Client: My target is a CBS domain-containing protein from an Armatimonadota bacterium, and my binder is a nanobody.

Target sequence: MNLSEIMTKELVTCTADETLTQAAKKMGDANVGSCPVVEGEQLVGLLTDRDIATRAVAKGLDPSTTKVSQVMTRDVITGHPQMSIEDACELLSENQIRRLPVVEGKKLVGFVALADLAIDVDEEEMVAETLHKISMPSKW

Starting nanobody: QVQLQESGGGLVQAGGSLRLSCVASGRTISNDLMVWFRQAPGKERKFVAAIYKEKSIYAESVKGRFTISRDNAKNTVHLQMNSLKPEDTAVYYCHSIDQNRDADYWGKGTQVTVSS

Computed backbone of the complex, before any changes:
């Protein structure tokens, strides 16, 4: 089983040149804590509510004029459509993330959430280990 | 603040049944990945069952005996445990995962003791 079989293809995305206010409204309306940033269909970054809080609000930047590109994370951890479920679980666990953008080349083609991996995979030990690792508090 | 409260544990004879409940307050759990874990004395916490929307998965050791369910109107997740065995003795923990916000919550646990 690979990611193309379980991934979500309906995507909520942001553009690099929209304002933080526009992006935050979109994230709030969709009830998500992160938003992939695209130019056309190509993934160029990831904007999180932590990015907005720590890189804009904490520095006194005006969200109505500050662009997503100024605060987004550019080195995004991604999967690919043919990636195995096991490899995706390892990526989520190692990086303490619960959503994985899926790219084909540079094109954003979907998302895989922790629930997709946990429920759609019939591998008890892998599911248990993934849930355990992701659910442990990170050391901050 | 967000709290998960487990109930329904207790002492039961082998072959008996218990129904655990996990009631959430402070947030709605209908879109969360809800998980039951258990921990026997001196052992690591182990996966028992999970439910997301209408789909559920079970540990092999409990398949056919345990049923996870949710009642979204009461913001509650249940674990029906039938044909209980002494090896099911553990503290059972409810766990709520909000994967959209990278947040999770644990209950304090409820003791289940199965005597032979």
């Amino acid at each position: 089983m690979n990611l193309s079989e379980i991934m979500t293809k309906e995507l909520v995305t942001c553009t690099a040149d929209e304002t933080l206010t526009q992006a935050a409204k979109k994230m709030g309306d969709a009830n998500v804590g992160s938003c992939p940033v695209v130019e056309g269909e190509q993934l160029v970054g990831l904007l999180t509510d932590r990015d907005i809080a720590t890189r804009a609000v904490a520095k006194g930047l005006d969200p109505s004029t500050t662009k997503v590109s100024q605060v987004m994370t550019r080195d995004v951890i991604t999967g690919h459509p043919q990636m195995s479920i096991e490899d995706a679980c390892e990526l989520l666990s190692e990086n303490q993330i619960r959503r994985l953008p899926v790219v084909e080349g540079k094109k954003l083609v979907g998302f895989v959430a922790l629930a997709d991996l946990a429920i759609d995979v019939d591998e008890e030990e892998m599911v248990a280990e993934t849930l355990h690792k992701i659910s442990m508090p990170s050391k901050w | 603040q967000v709290q998960l409260q487990e109930s329904g544990g207790g002492l039961v004879q082998a072959g008996g049944s218990l129904r655990l409940s996990c009631v959430a307050s402070g947030r709605t759990i209908s879109n969360d990945l809800m998980v039951w874990f258990r921990q026997a004395p001196g052992k690591e916490r182990k996966f028992v069952a999970a439910i997301y929307k209408e789909k559920s998965i079970y540990a092999e050791s409990v398949k056919g005996r345990f049923t996870i369910s949710r009642d979204n109107a009461k913001n509650t997740v249940h674990l029906q445990m039938n044909s209980l065995k002494p090896e099911d003795t553990a503290v059972y923990y409810c766990h709520s995962i909000d994967q959209n916000r990278d947040a999770d919550y644990w209950g304090k646990g409820t003791q289940v003791t199965v005597s032979s």

How does it sit?

Consultant: All structures and binding effects here are computational predictions, with no experimental measurements involved. Numbering runs sequentially along each chain, without an antibody scheme.

The nanobody lies against the target's C-terminal helices. Its L33, Y52 and I97 cover the hydrophobic patch of target L114, A115 and I119, while V35 and framework F47 meet target L131. Binder H95 hydrogen-bonds to target S135, and Q99 to the backbone of target L114 and A115. Salt bridges join binder K55 to target D120, binder R101 to target D49, and binder D104 to target R98.

Client: Each round makes swaps in the running best nanobody, beginning with this one. What's the binding outcome of D102→L + D104→S?

Consultant: A predicted reduction. Both CDR3 aspartates originally engage target R98, D102 through a hydrogen bond to its backbone and D104 through the salt bridge. The variant has no reliable pose, so its contacts are unknown. Weakening both polar links at once may be the cost, but I can't separate the swaps.

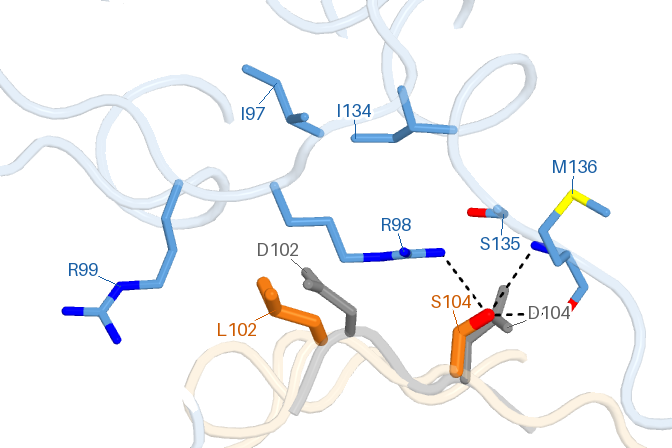
D102→L + D104→S near target R98 and S135, with old side chains in gray, new ones in orange and target residues in blue. The close-ups each come from a single predicted structure, whose polar contacts are dashed; the discussion ignores those that don't recur across predictions.

Client: Is it a worse binder after V35→I + N100→Y?

Consultant: No, it's predicted to bind about the same. V35 in CDR1 rests against target L131, whereas isoleucine only grazes L131 and S135. In CDR3, position 100 trades contact with target V32 for a backbone hydrogen bond to target G33, and binder D104 settles closer to target R98. Gains and losses may cancel. The starting design stays.

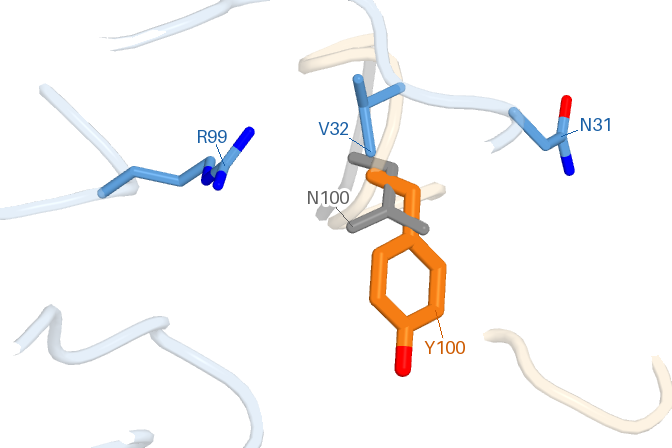
N100→Y beside target N31, V32 and R99.

Client: Should I prioritize I57→F + R101→L when choosing which binders to make?

Consultant: No, deprioritize it; predicted binding falls. I57 in CDR2 only skims the target around A118 to D122, while R101 pairs with target D49. Leucine can't keep that bridge, and phenylalanine offers no polar partner for target D122. With the variant's placement uncertain, either explanation is tentative.

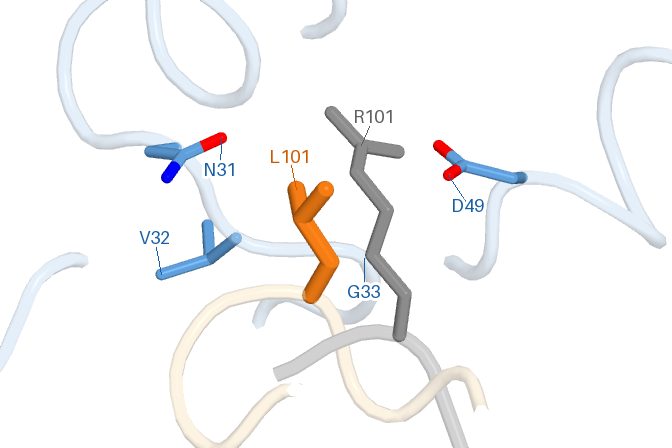
R101→L beside target V32, G33 and D49.

Client: Does I57→R + R101→H compromise binding relative to the running best?

Consultant: No, it's a predicted improvement, and it becomes the running best. Where isoleucine made glancing contact, R57 hydrogen-bonds to the backbone of target A118 and V121, forms a salt bridge with D122 and lies against V127. Arginine's long, hydrogen-donating side chain plausibly suits this acidic turn between helices.

H101 gives up the bridge to target D49 and nestles against target N31, V32 and G33. Binder F37 also reaches target L131, and binder I97 reaches target R98. The D49 bridge looks replaceable, though neither swap earns the credit alone.

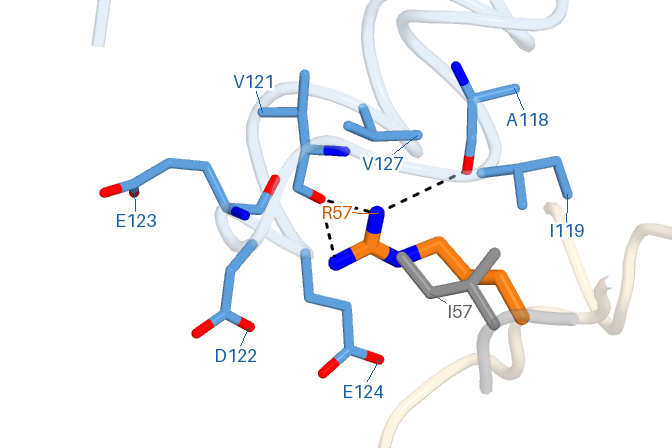
I57→R among target A118, V121, D122 and V127.

Client: Any binding benefit from L33→I + D104→E?

Consultant: None. It's a predicted liability. L33 in CDR1 now spans target L114, A115, A118 and I119, but isoleucine keeps only L114 and A115. Binder F37 also loses target L131. Since E104 preserves the bridge to target R98, I suspect isoleucine's earlier branching fits the patch less well.

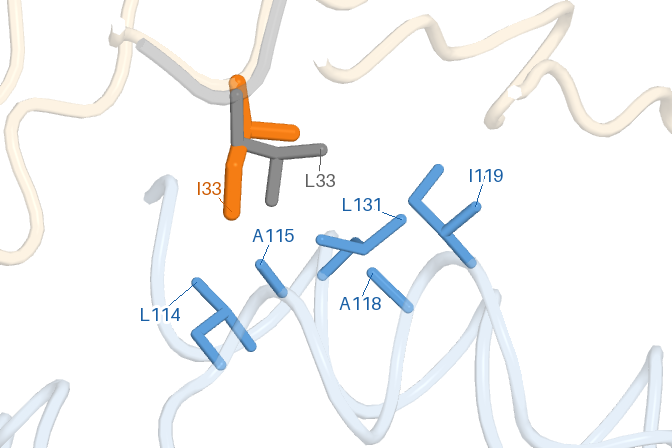
L33→I facing target L114, A115, A118 and I119.

Client: Tell me whether L33→P + N100→S affects how the nanobody binds.

Consultant: It seems to: predicted binding weakens greatly, and no convincing pose emerges. Proline shortens the side chain covering the target's hydrophobic patch and constrains the backbone. Serine has less reach than N100, which touches target V32 and bonds backbone to backbone with G33. Either could contribute.

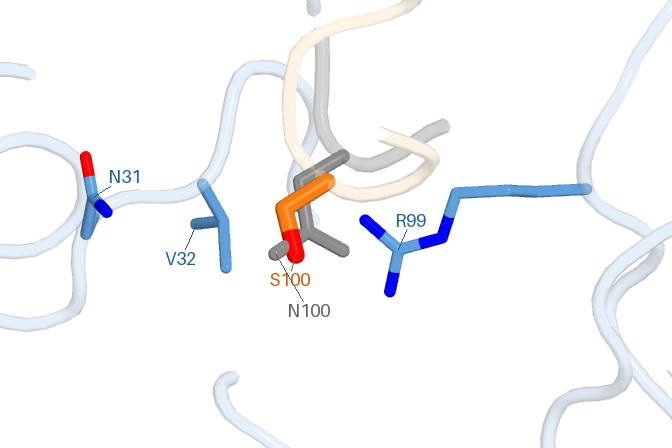
N100→S beside target N31, V32 and R99.

Client: What's the binding outcome of K55→A + H101→Q?

Consultant: A reduction, by prediction. Alanine at 55 in CDR2 still touches target I119 but loses the bridge to D120. Q101 only brushes target G33 and D49, where histidine fitted against N31, V32 and G33. A new contact between binder R45 and target M136 apparently doesn't make up for these losses.

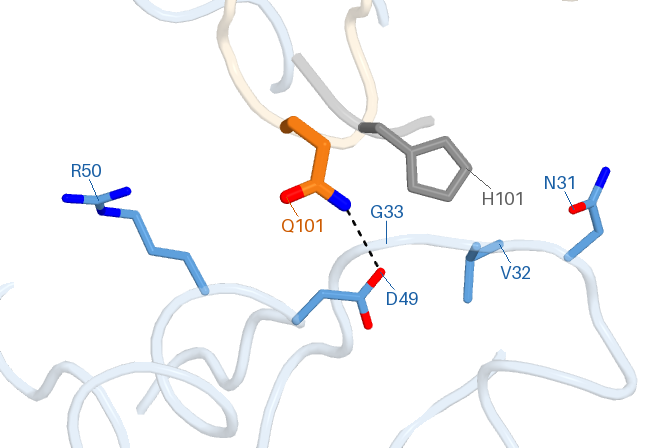
H101→Q near target N31, V32, G33 and D49.

Client: Is it a worse binder after K55→V + N100→I?

Consultant: Yes, it's expected to bind worse. Valine keeps target I119 but drops the D120 bridge. I100 touches target N31 and V32 but lacks the backbone bond to G33. Although binder R57 moves closer to target D122, binder H101 loses target N31 and V32, and binder I97 loses target R98. That suggests an unsettled CDR3 may share the blame.

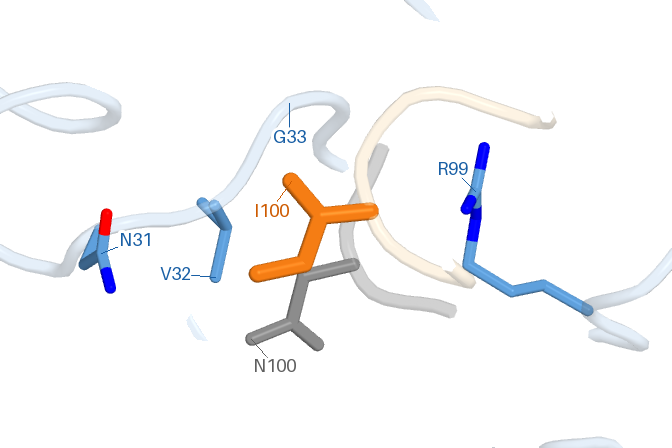
N100→I against target N31, V32 and G33.

Client: Should I prioritize Y52→F + K55→P?

Consultant: No, computed binding falls. In the running best, Y52 leans on target A115 and I119, with K55 alongside at I119 and D120. The swaps remove a hydroxyl and a charge, and proline could distort CDR2. The variant's position is too uncertain to show which matters.

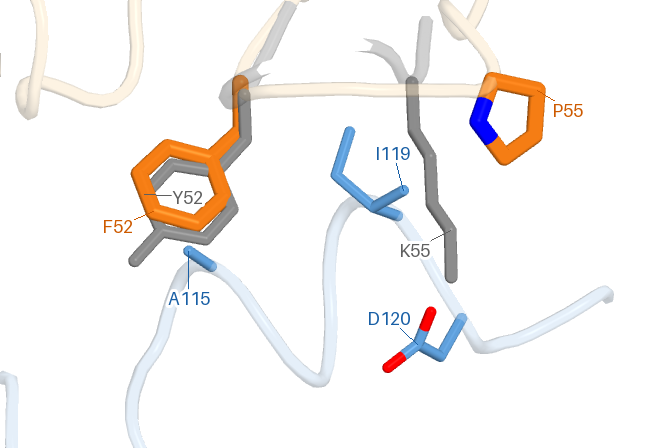
Y52→F + K55→P near target A115, I119 and D120.

Client: Does Y58→F + D102→T compromise binding?

Consultant: Yes, the prediction says it does. Either ring at 58 in CDR2 hardly meets target E124, and T102 still has a hydrogen bond with target R98. The differences spread further: binder H101 gains a hydrogen bond to target D49 but leaves N31, while binder F37 and W106 lose target L131 and S135, respectively. A shift in seating may explain the drop.

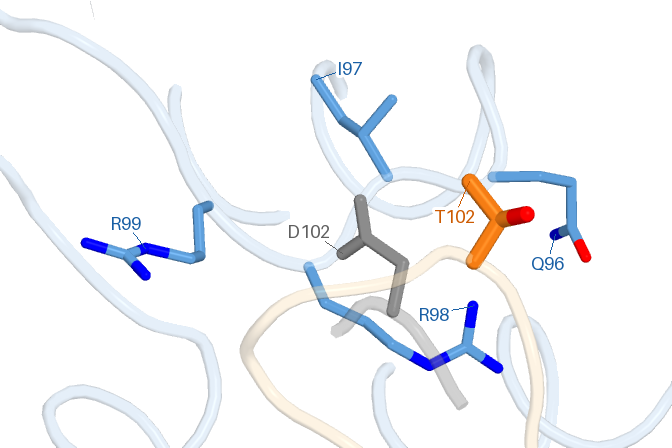
D102→T beside target Q96, I97 and R98.

Client: Any binding benefit from R57→F + D102→T?

Consultant: None. It's a large predicted liability, with no dependable pose. Phenylalanine can't reproduce R57's bonds to the backbone of target A118 and V121 or its pairing with D122. D102→T also appears in the previous round's milder loss, which points toward R57 mattering, though this pair doesn't isolate it.

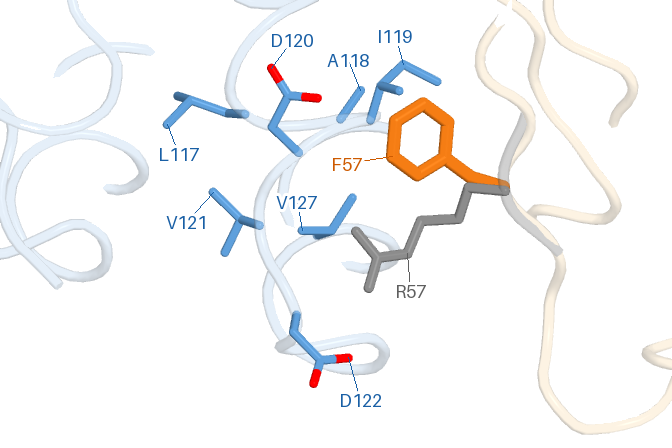
R57→F laid onto the earlier design's pose, near target A118, V121, D122 and V127.

Client: Tell me whether L33→F + S56→A affects binding.

Consultant: It seems to: modelled binding weakens. F33 keeps leucine's contacts with target L114, A115, A118 and I119 and adds L131, while binder Q99 gains contact with target L114. Position 56 in CDR2 just grazes target I119 either way. The contacts don't explain the loss, and touching more residues needn't mean fitting better.

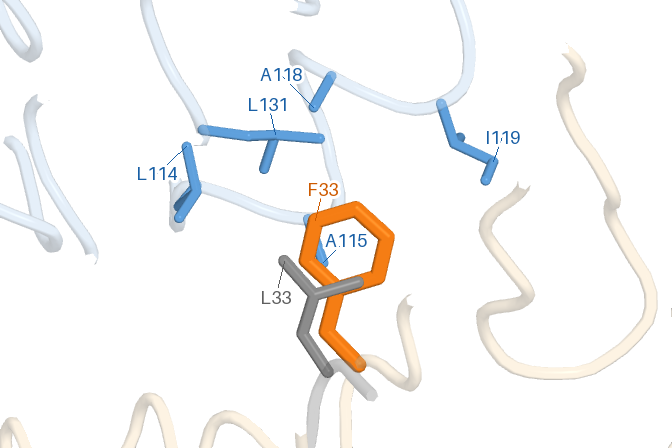
L33→F among target L114, A118, I119 and L131.

Client: What's the binding outcome of L33→F + A50→V?

Consultant: A large predicted reduction, and the variant can't be placed with confidence. Binder L33 lies against target I119, and A50 in CDR2 sits at that residue's edge. Enlarging both may overcrowd the space, which would fit a steeper loss than L33→F shows alongside S56→A.

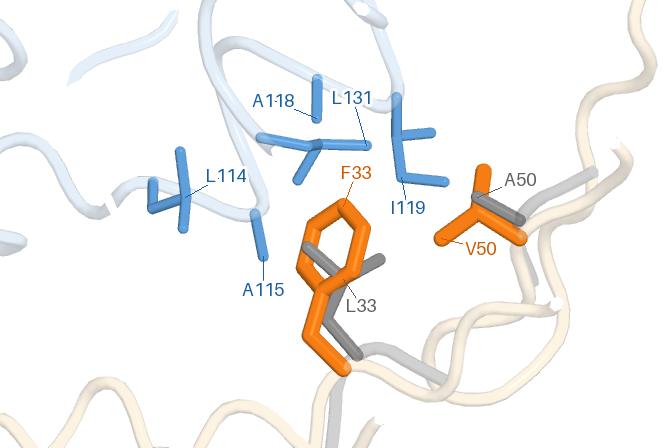
L33→F + A50→V near target L114, A118, I119 and L131.

Client: Is it a worse binder after K55→N + D104→L?

Consultant: No, predicted binding is about the same, so the running best stays. N55 keeps target I119 without the D120 bridge. L104 replaces the bridge to target R98 with nonpolar contact against R98 and S135, and binder W106 picks up target M136. Packing may compensate here, so the earlier losses involving positions 55 and 104 can't simply be blamed on missing salt bridges.

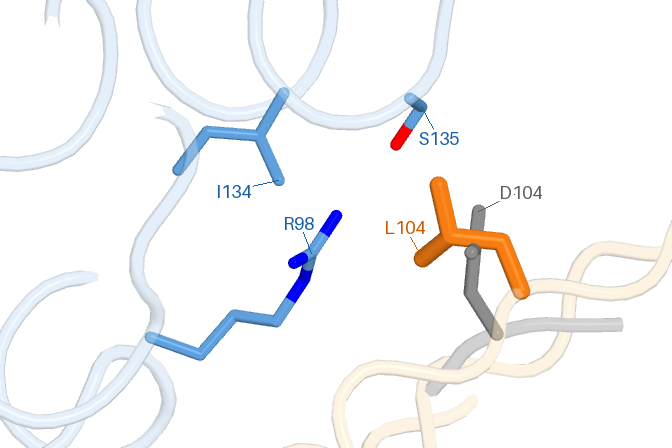
D104→L beside target R98, I134 and S135.

Client: Should I prioritize N31→D + D102→N?

Consultant: Yes, prioritize it; predicted binding rises, and both swaps carry forward. Binder position 31, in CDR1, has no stable target contact before or after. N102 keeps the hydrogen bond to the backbone of target R98, adding bonds to its side chain and to the backbone of target Q96. Asparagine's amide can donate as well as accept hydrogen bonds, making it the likelier contributor, although an indirect effect of binder D31 remains possible.

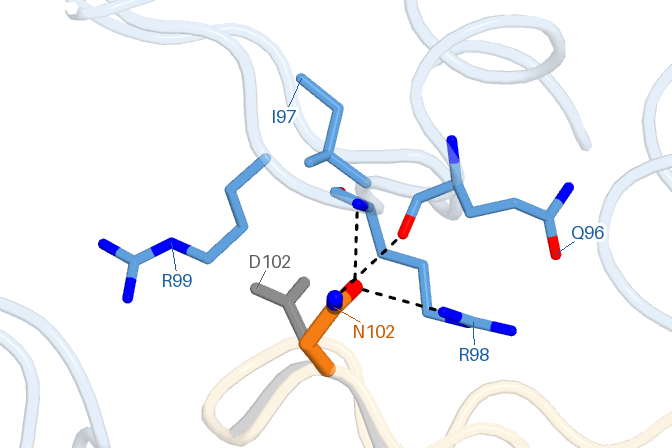
D102→N beside target Q96, I97 and R98.

Client: Does Y58→T + A103→R compromise binding relative to the running best?

Consultant: No, it's a computed improvement, and it takes over as the running best. T58, like the tyrosine, scarcely reaches target E124. A103 in CDR3 brushes target R98, and arginine extends that light contact to target D49. Attraction to that acid is conceivable, but no salt bridge appears, and the contacts leave the gain unexplained.

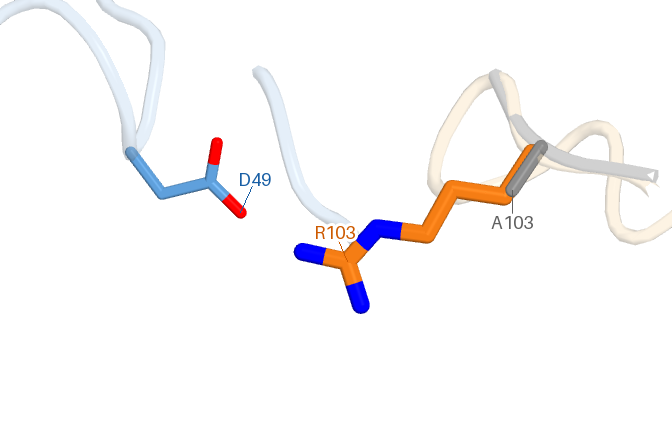
A103→R near target D49.

Client: Any binding benefit from N100→R + N102→I?

Consultant: None. Predicted binding drops sharply, and no trustworthy pose remains. N100 sits against target V32 and G33, where arginine may be hard to accommodate. Isoleucine has no side-chain hydrogen bonds to offer target Q96 and R98 in place of N102's. Both swaps could disturb the CDR3 fit.

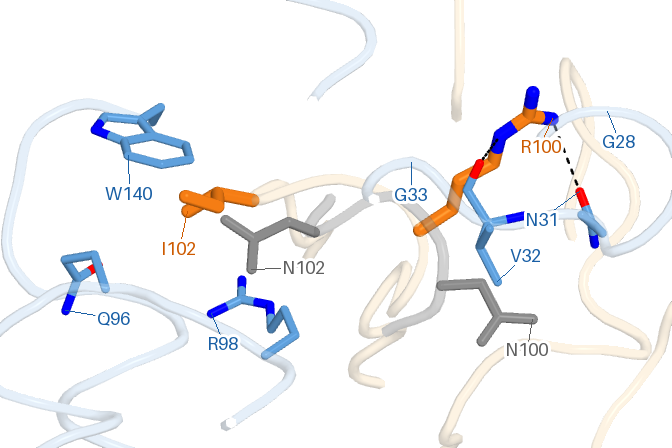
N100→R + N102→I near target V32, G33, Q96 and R98.

Client: Which design comes out best overall?

Consultant: The one carrying N31→D + I57→R + Y58→T + R101→H + D102→N + A103→R. It's predicted to bind far better than the start, with moderate confidence in the interface.

Final nanobody: QVQLQESGGGLVQAGGSLRLSCVASGRTISDDLMVWFRQAPGKERKFVAAIYKEKSRTAESVKGRFTISRDNAKNTVHLQMNSLKPEDTAVYYCHSIDQNHNRDYWGKGTQVTVSS

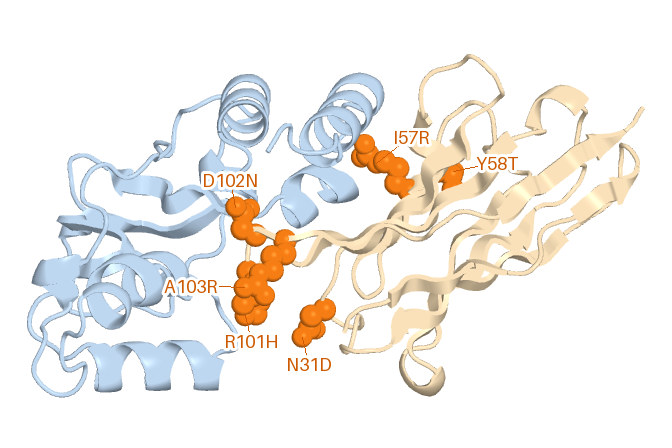
The whole final complex, with the target pale blue, the binder pale orange and side chains that differ from the start as orange spheres.

Client: What does this target want from a binder?

Consultant: The predictions favor a closely fitted hydrophobic center with polar anchors around it. Binder L33, Y52 and I97 cover the patch formed by target L114, A115, A118 and I119, with Q99 bonding to its backbone. Framework F37 and F47 cover target L131, while binder H95 and W106 hold target S135. Of these, only 33 and 52 are varied in the rounds.

At binder 57, they favor arginine, which keeps its bonds to the backbone of target A118 and V121 in the final model, though the D122 bridge is no longer evident. In CDR3, they favor N100 and H101 against the target loop from N31 to G33, and an amide at 102 for target Q96 and R98. The salt bridges from binder 55 and 104 look more negotiable.

They disfavor replacing L33, adding bulk at 33 and 50 together, proline at 33 or 55, phenylalanine at 57, and leucine, isoleucine or threonine at 102. Because every swap comes paired, these preferences are inferences from combinations.